The surface that the nanobody covered on RQC P-site tRNA stabilizing factor takes in a loop rich in arginine and lysine, neighbouring strands with several hydrophobic side chains, and parts of the helices nearby. All structures, contacts and outcomes described here were computed, and none was measured in an experiment.

Target sequence: MRLDKYLKVSRLIKRRTVANEACDAGRVMINGRPAKASADIKPGDSITISFGNREVKVEVLSVQETVRKEEAKEMFRYL

Starting nanobody: QVQLQESGGGLVQPGGSLTLSCAASGYTISDLTMGWFRQAPGKENEGVAAIQVDDGDTTYADSVKGRFTISRDNAKDTVYLRMNSLKPEDTAIYYCASSLIRLPLGSGYRYWGQGTQVTVSS

Backbone model:
Amino acid sequence: MRLDKYLKVSRLIKRRTVANEACDAGRVMINGRPAKASADIKPGDSITISFGNREVKVEVLSVQETVRKEEAKEMFRYL
Amino acid sequence: QVQLQESGGGLVQPGGSLTLSCAASGYTISDLTMGWFRQAPGKENEGVAAIQVDDGDTTYADSVKGRFTISRDNAKDTVYLRMNSLKPEDTAIYYCASSLIRLPLGSGYRYWGQGTQVTVSS
Repeated sequence: MRLDKYLKVSRLIKRRTVANEACDAGRVMINGRPAKASADIKPGDSITISFGNREVKVEVLSVQETVRKEEAKEMFRYL
Repeated sequence: QVQLQESGGGLVQPGGSLTLSCAASGYTISDLTMGWFRQAPGKENEGVAAIQVDDGDTTYADSVKGRFTISRDNAKDTVYLRMNSLKPEDTAIYYCASSLIRLPLGSGYRYWGQGTQVTVSS
């Protein structure tokens, strides 16, 4: 699944444009490496999102294309 | 840029109630995680309540469950913290915080208000 789609479907970042801007600015990493919005995401990957001098790290648990709103928070866990 | 302004703090007796407000500007709050944090004298900053504004999902610190309620008014770009059954240990400076990322109570909040004082004393 594309990284930008995953961020939106999981509701980690609610707006697609915010997700794309973060990826373009190098603020999103997959497994410790900066990733483009088009990068592929799979279960077991770690995602790090940087906003300012703070980081948020999650593990990808599932990559389902369509999830209910209440199920989206189960697609990842915070590290 | 998100700008946050708290209001509604003050002096209240034990058992009393207050409602804090946090007005956001620069972003529509429906895209944000919003949280309330507090810092009592001599203590570390702690998370009190958070809301995922788009779906209304809430999280509370154990110390405030059943007494405090976080809510939102998306039309006014404002979140509220209704505090009931206040205790002297609730005395603190209360901060509103927000993030563009879905966050639990904890770290990662980027934007912070200036704080509002809540004092619970007889």

Residues are numbered sequentially along each chain, not by an antibody scheme. Edits were always made to the binder, and each variant was built from the best design so far and compared with it. The starting nanobody could not be placed on the target with confidence.

G108S, in CDR3, was predicted to be neutral. The new serine lay against the target's Arg54, but this brought no clear advantage, and glycine stayed.

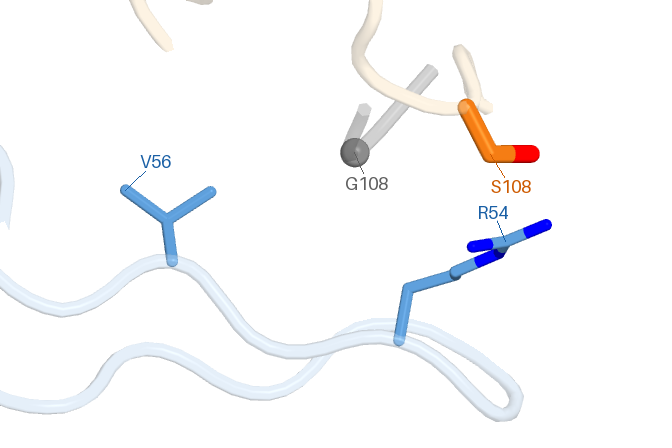
G108S near the target's Arg54 and Val56, with the old side chain gray, the new one orange and target residues blue. In every panel, a dashed line is a polar contact in that particular model; some don't hold up in repeat predictions, and the text doesn't count them.

R110P, also in CDR3, gave a predicted gain and was carried forward. Where the arginine had no reliable placement, proline rested on the target's Phe51. Its nonpolar ring suits an aromatic neighbour, and it may also have helped by stiffening the loop or removing a positive charge near a basic surface.

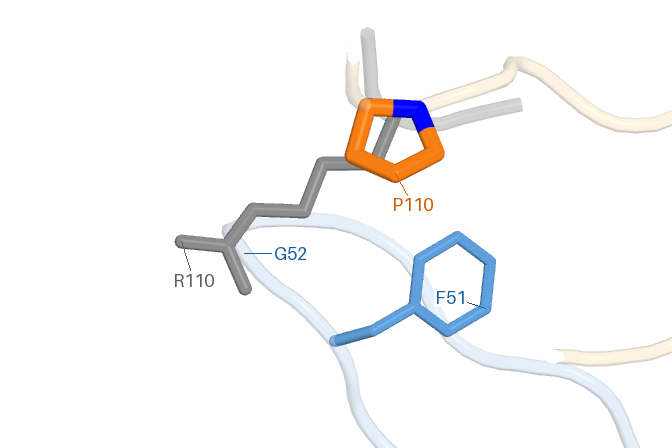
R110P beside the target's Phe51 and Gly52.

L100I left predicted affinity about the same and was not kept. In CDR3, leucine had only grazed the target's Leu12, Ile13 and Lys14, and isoleucine grazed Leu12, Ile13 and Val18. Neither isomer seemed to fit snugly, and new contacts elsewhere, with the target's Lys69 and Lys73, made no clear difference.

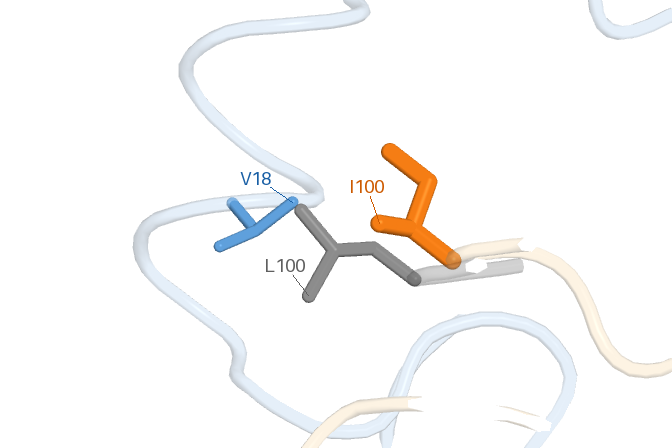
L100I near the target's Val18.

R102D came out behind in the prediction. This CDR3 arginine had leaned on the target's Arg11 and Leu12, while backbone hydrogen bonds linked it to Leu12 and Tyr78. With aspartate, the model found no dependable pose. An acid might seem suited to a basic target, but this short one probably could not replace arginine's packing.

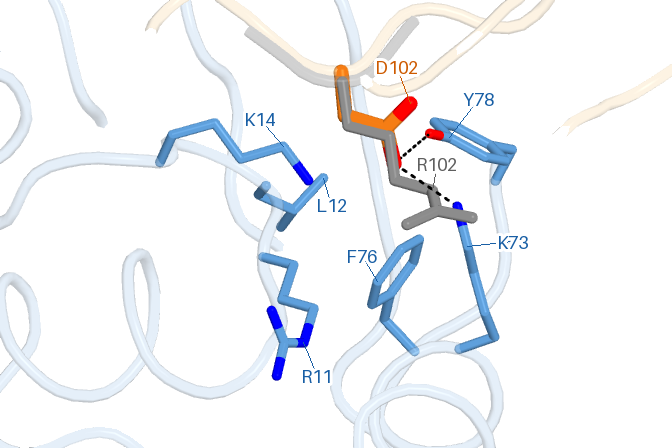
R102D among the target's Arg11, Leu12, Lys73 and Tyr78.

D55N, in CDR2, made no real difference to the prediction and was set aside. Asparagine kept the contact with the target's Lys69 and added a hydrogen bond to its backbone. However, the binder's Asp54 and Asp57 lost their salt bridges to Lys14 and Lys73, so gains and losses may have cancelled.

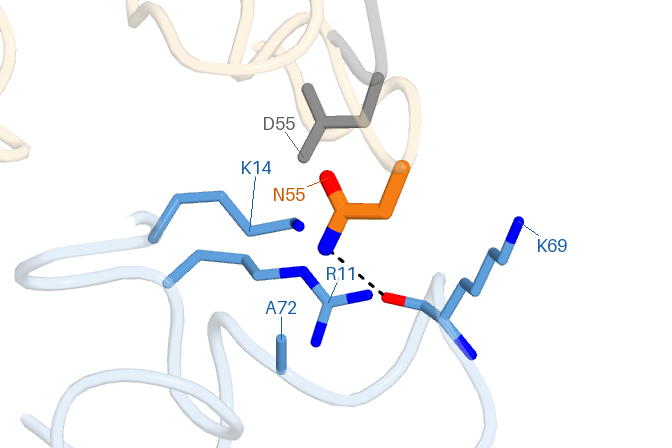
D55N near the target's Lys69 and Ala72.

S30D/D54E had higher predicted affinity and became the best design so far. In CDR1, Ser30 had made no lasting contact, whereas Asp30 formed a salt bridge with the target's Arg15, replacing the one from the binder's Asp31. In CDR2, Asp54 had paired with the target's Arg11 and Lys14, while the longer Glu54 settled against Arg11 and paired with it alone. The binder's Leu32 also came to rest on Leu12, Ile13 and Lys14. Both acids suited this basic loop, but their separate contributions were unknown.

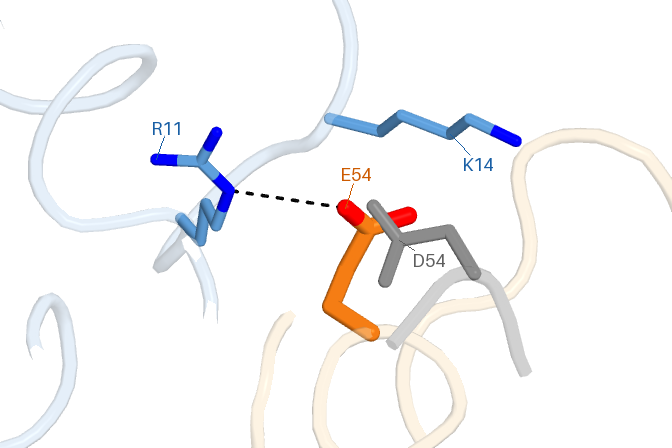
D54E with the target's Arg11 and Lys14.

G108S, made on this newer background, produced a predicted loss. Glycine had only brushed the target's Phe51 and Arg54, while serine touched Arg54 and hydrogen-bonded to it. These contacts did not explain the loss, and the same edit had earlier been neutral, so its effect appeared to depend on context.

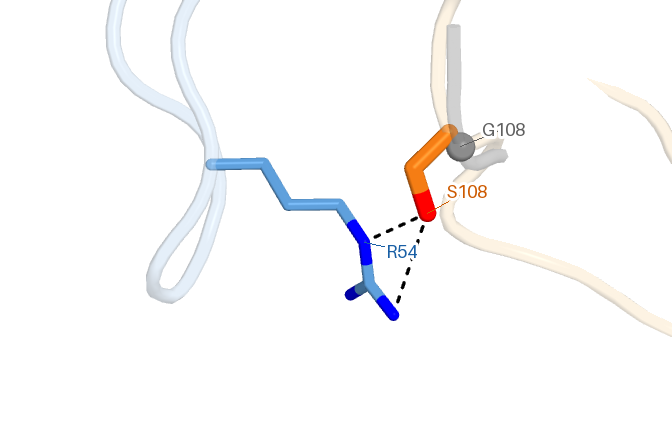
G108S beside the target's Arg54.

L32M/L103I scored far below the best design so far in the prediction. In CDR3, Ile103 still met the target's Phe51 and Val56, as leucine had. In CDR1, Met32 lost leucine's hold on Leu12, Ile13 and Lys14, and the binder's Asp30 gave up Arg15 to Asp31. The contacts cast more suspicion on the methionine, although the edits were not separated.

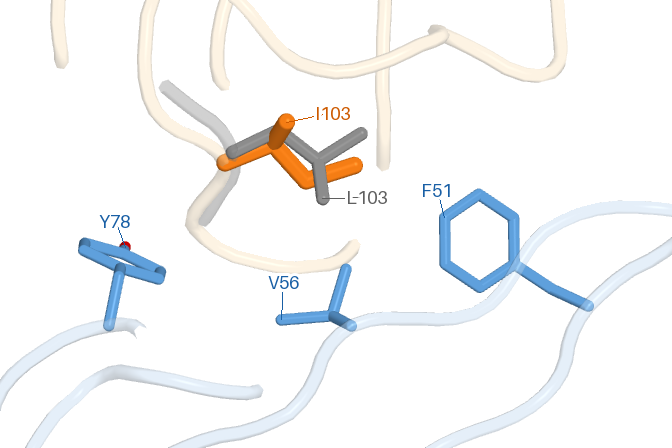
L103I with the target's Phe51, Val56 and Tyr78.

I101V, in CDR3, lowered predicted affinity. Isoleucine had sat on the target's Ile49 and Phe51. The smaller valine met Leu12, Ile13, Ile49 and Val56 in a shifted pose, and the binder's Leu32 came away from Leu12 and Ile13. Isoleucine's extra carbon may have held the nanobody where both CDRs could pack well.

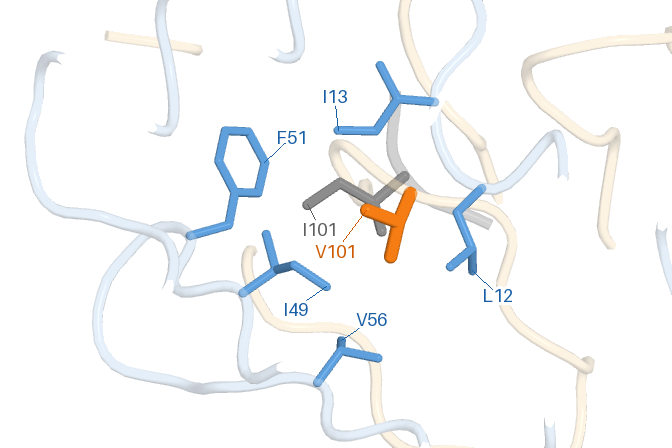
I101V among the target's Leu12, Ile13, Ile49, Phe51 and Val56.

E54D/I101Q was predicted to be strongly deleterious. Glu54 had paired with the target's Arg11 and Ile101 had covered Ile49 and Phe51, but the variant had no trustworthy pose. A polar amide on a hydrophobic patch was a plausible cause, though the shortened acid could have contributed.

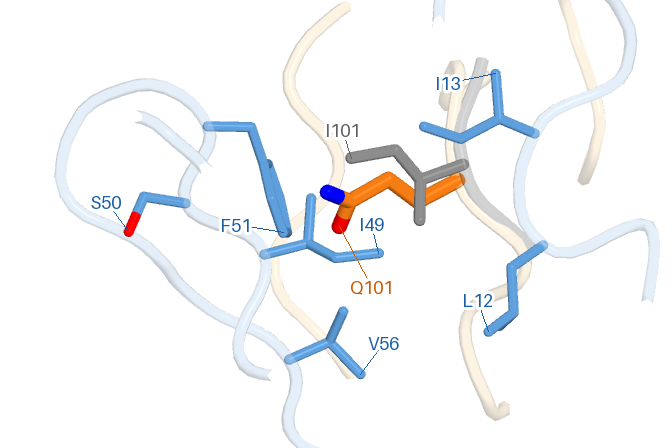
I101Q near the target's Ile49 and Phe51, with the variant laid onto the earlier design's pose.

R102M caused a large predicted loss. Arginine's packing on the target's Leu12 and the backbone hydrogen bonds to Leu12 and Tyr78 gave way to an uncertain pose. Methionine is long and can make the same backbone bonds, so, taken with R102D, this suggested that arginine's own side chain mattered, for reasons the contacts did not fully reveal.

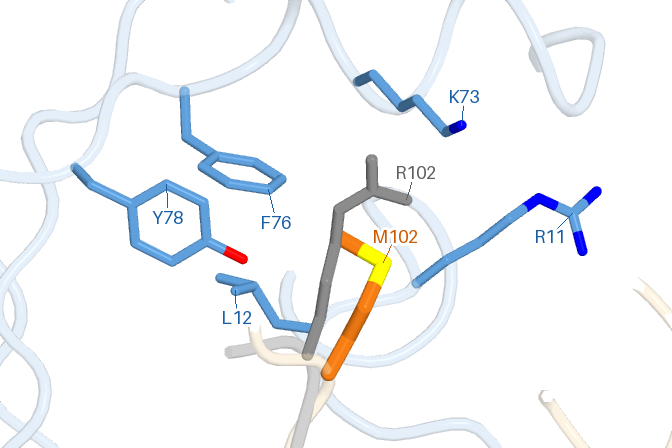
R102M near the target's Arg11, Leu12, Phe76 and Tyr78.

L32Q fell far behind in the prediction. Leucine had nestled against the target's Leu12, Ile13 and Lys14, whereas glutamine hardly reached Lys14. The binder's Thr33 and Gln52 gained hydrogen bonds to Lys14, but Asp30 lost its salt bridge to Arg15. A branched, nonpolar side chain apparently seated CDR1 in a way those polar contacts could not.

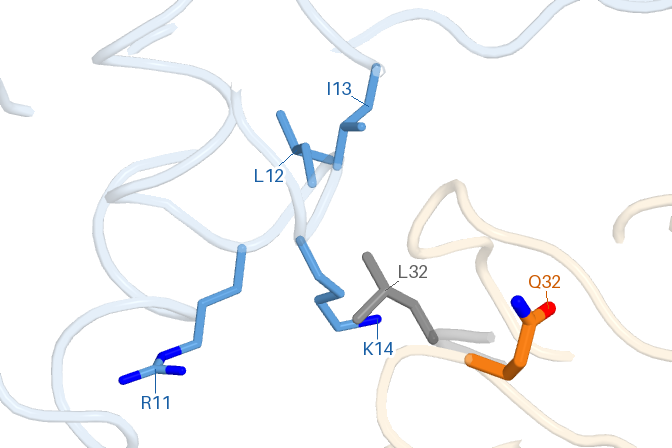
L32Q beside the target's Arg11, Leu12, Ile13 and Lys14.

L100Y raised predicted affinity greatly and was carried forward. Leucine had only skimmed the target's basic loop, but tyrosine hydrogen-bonded to the target's Arg27. The binder's Tyr27 also gained a hydrogen bond to Arg15, although Asp30 and Leu32 gave up some packing. Tyrosine's length and hydroxyl probably let it reach a partner unavailable to leucine or isoleucine.

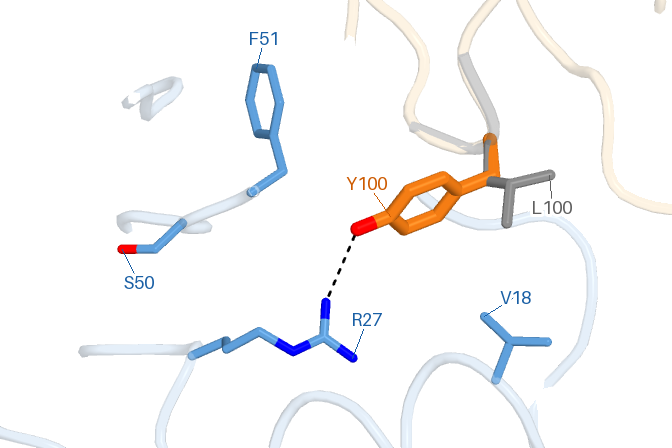
L100Y with the target's Val18, Arg27, Ser50 and Phe51.

With D55R/P104F, predicted affinity was much lower. Asp55 had lain loosely by the target's Lys69, Glu70 and Lys73, and Pro104 in CDR3 had rested on Tyr78. The variant could not be reliably positioned. Arginine may have been repelled by the lysines, or phenylalanine may have disturbed a turn shaped by proline.

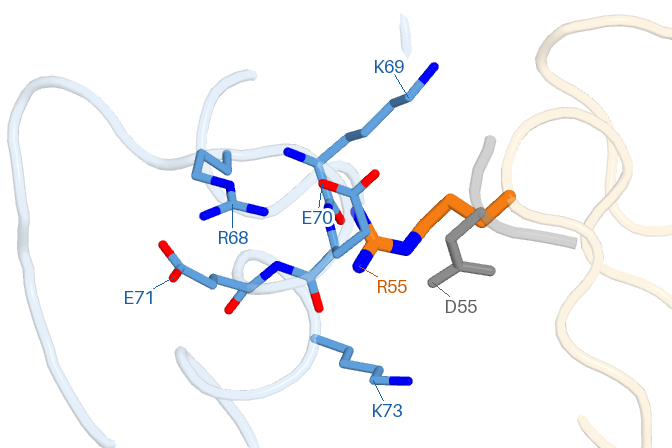
D55R near the target's Lys69, Glu70 and Lys73, with the variant laid onto the earlier design's pose.

Y27L, in CDR1, led to a large predicted loss. Tyrosine's hydrogen bond to the target's Arg15 disappeared, and leucine found no steady partner. The binder's Ile29, Asp30 and Leu32 also lost contacts with Lys14, Arg15 and Ile13, respectively. Although Asp31 picked up Arg15, the tyrosine seemed important for aligning the whole CDR.

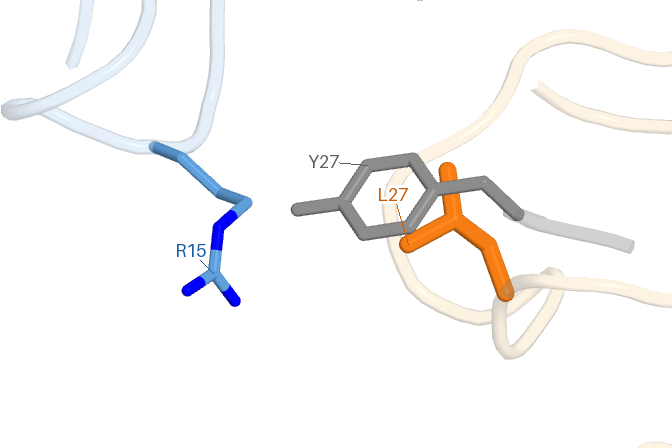
Y27L beside the target's Arg15.

L32Y/L103K came out far behind in the prediction. Leu32 had fitted against the target's Ile13 and Lys14, and Leu103 against Phe51 and Val56, but no convincing pose remained. A bulky ring at the first site or a charge on the hydrophobic second site could each have been responsible.

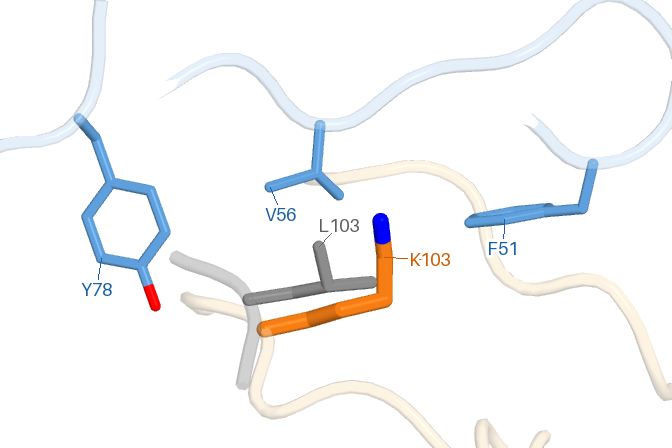
L103K near the target's Phe51, Val56 and Tyr78.

Y100W/R102G was predicted to be highly deleterious, and its pose was uncertain. Tryptophan lacks the hydroxyl with which Tyr100 could bond to the target's Arg27, and glycine has no side chain to lay on Leu12. Since other replacements of Arg102 had been unfavourable alone, the loss could not be assigned to tryptophan.

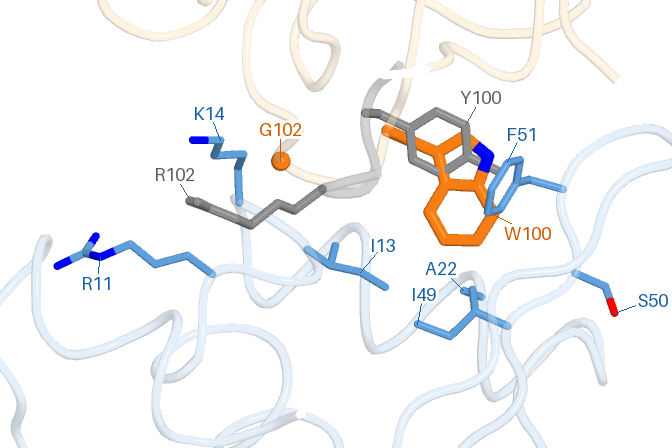
Y100W/R102G near the target's Arg11, Ile13, Lys14, Ile49 and Phe51.

The best design overall carried S30D/D54E/L100Y/R110P. It scored far above the start in the prediction, and its interface was modelled with confidence.

Final nanobody: QVQLQESGGGLVQPGGSLTLSCAASGYTIDDLTMGWFRQAPGKENEGVAAIQVEDGDTTYADSVKGRFTISRDNAKDTVYLRMNSLKPEDTAIYYCASSYIRLPLGSGYPYWGQGTQVTVSS

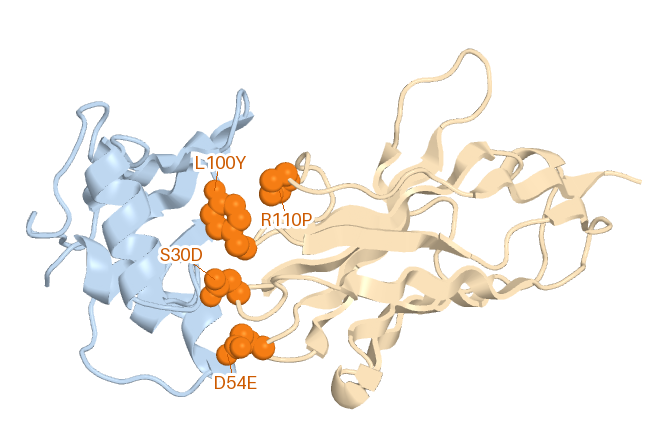
The final complex, with the target pale blue, the binder pale orange and side chains that differ from the start as orange spheres.

For this target, the predictions favored nonpolar packing surrounded by partners for basic residues. On the strands, the binder's Ile101, Leu103 and Pro110 shared the target's Phe51, with Ile101 also on Ile49, Leu103 on Val56 and Pro104 nearby on Tyr78. Along the basic loop, the models preferred leucine at binder position 32, against Ile13 and Lys14, and arginine at 102, against Leu12. Backbone hydrogen bonds tied the binder's Ile29 to Lys14, Arg102 to Leu12 and Tyr78, and Tyr109 to Arg54.

The target's positive charges were best met by tyrosines and acids: the binder's Tyr27 and Asp30 at Arg15, Tyr100 at Arg27, Glu54 at Arg11 and Asp57 at Lys73. The predictions argued against shrinking Ile101, making position 32 polar, replacing Arg102 or Gly108, and removing the hydrogen bond of Tyr27. Less certainly, since the evidence came from paired edits, they also discouraged polar or charged side chains at 101 and 103, and a positive charge at 55.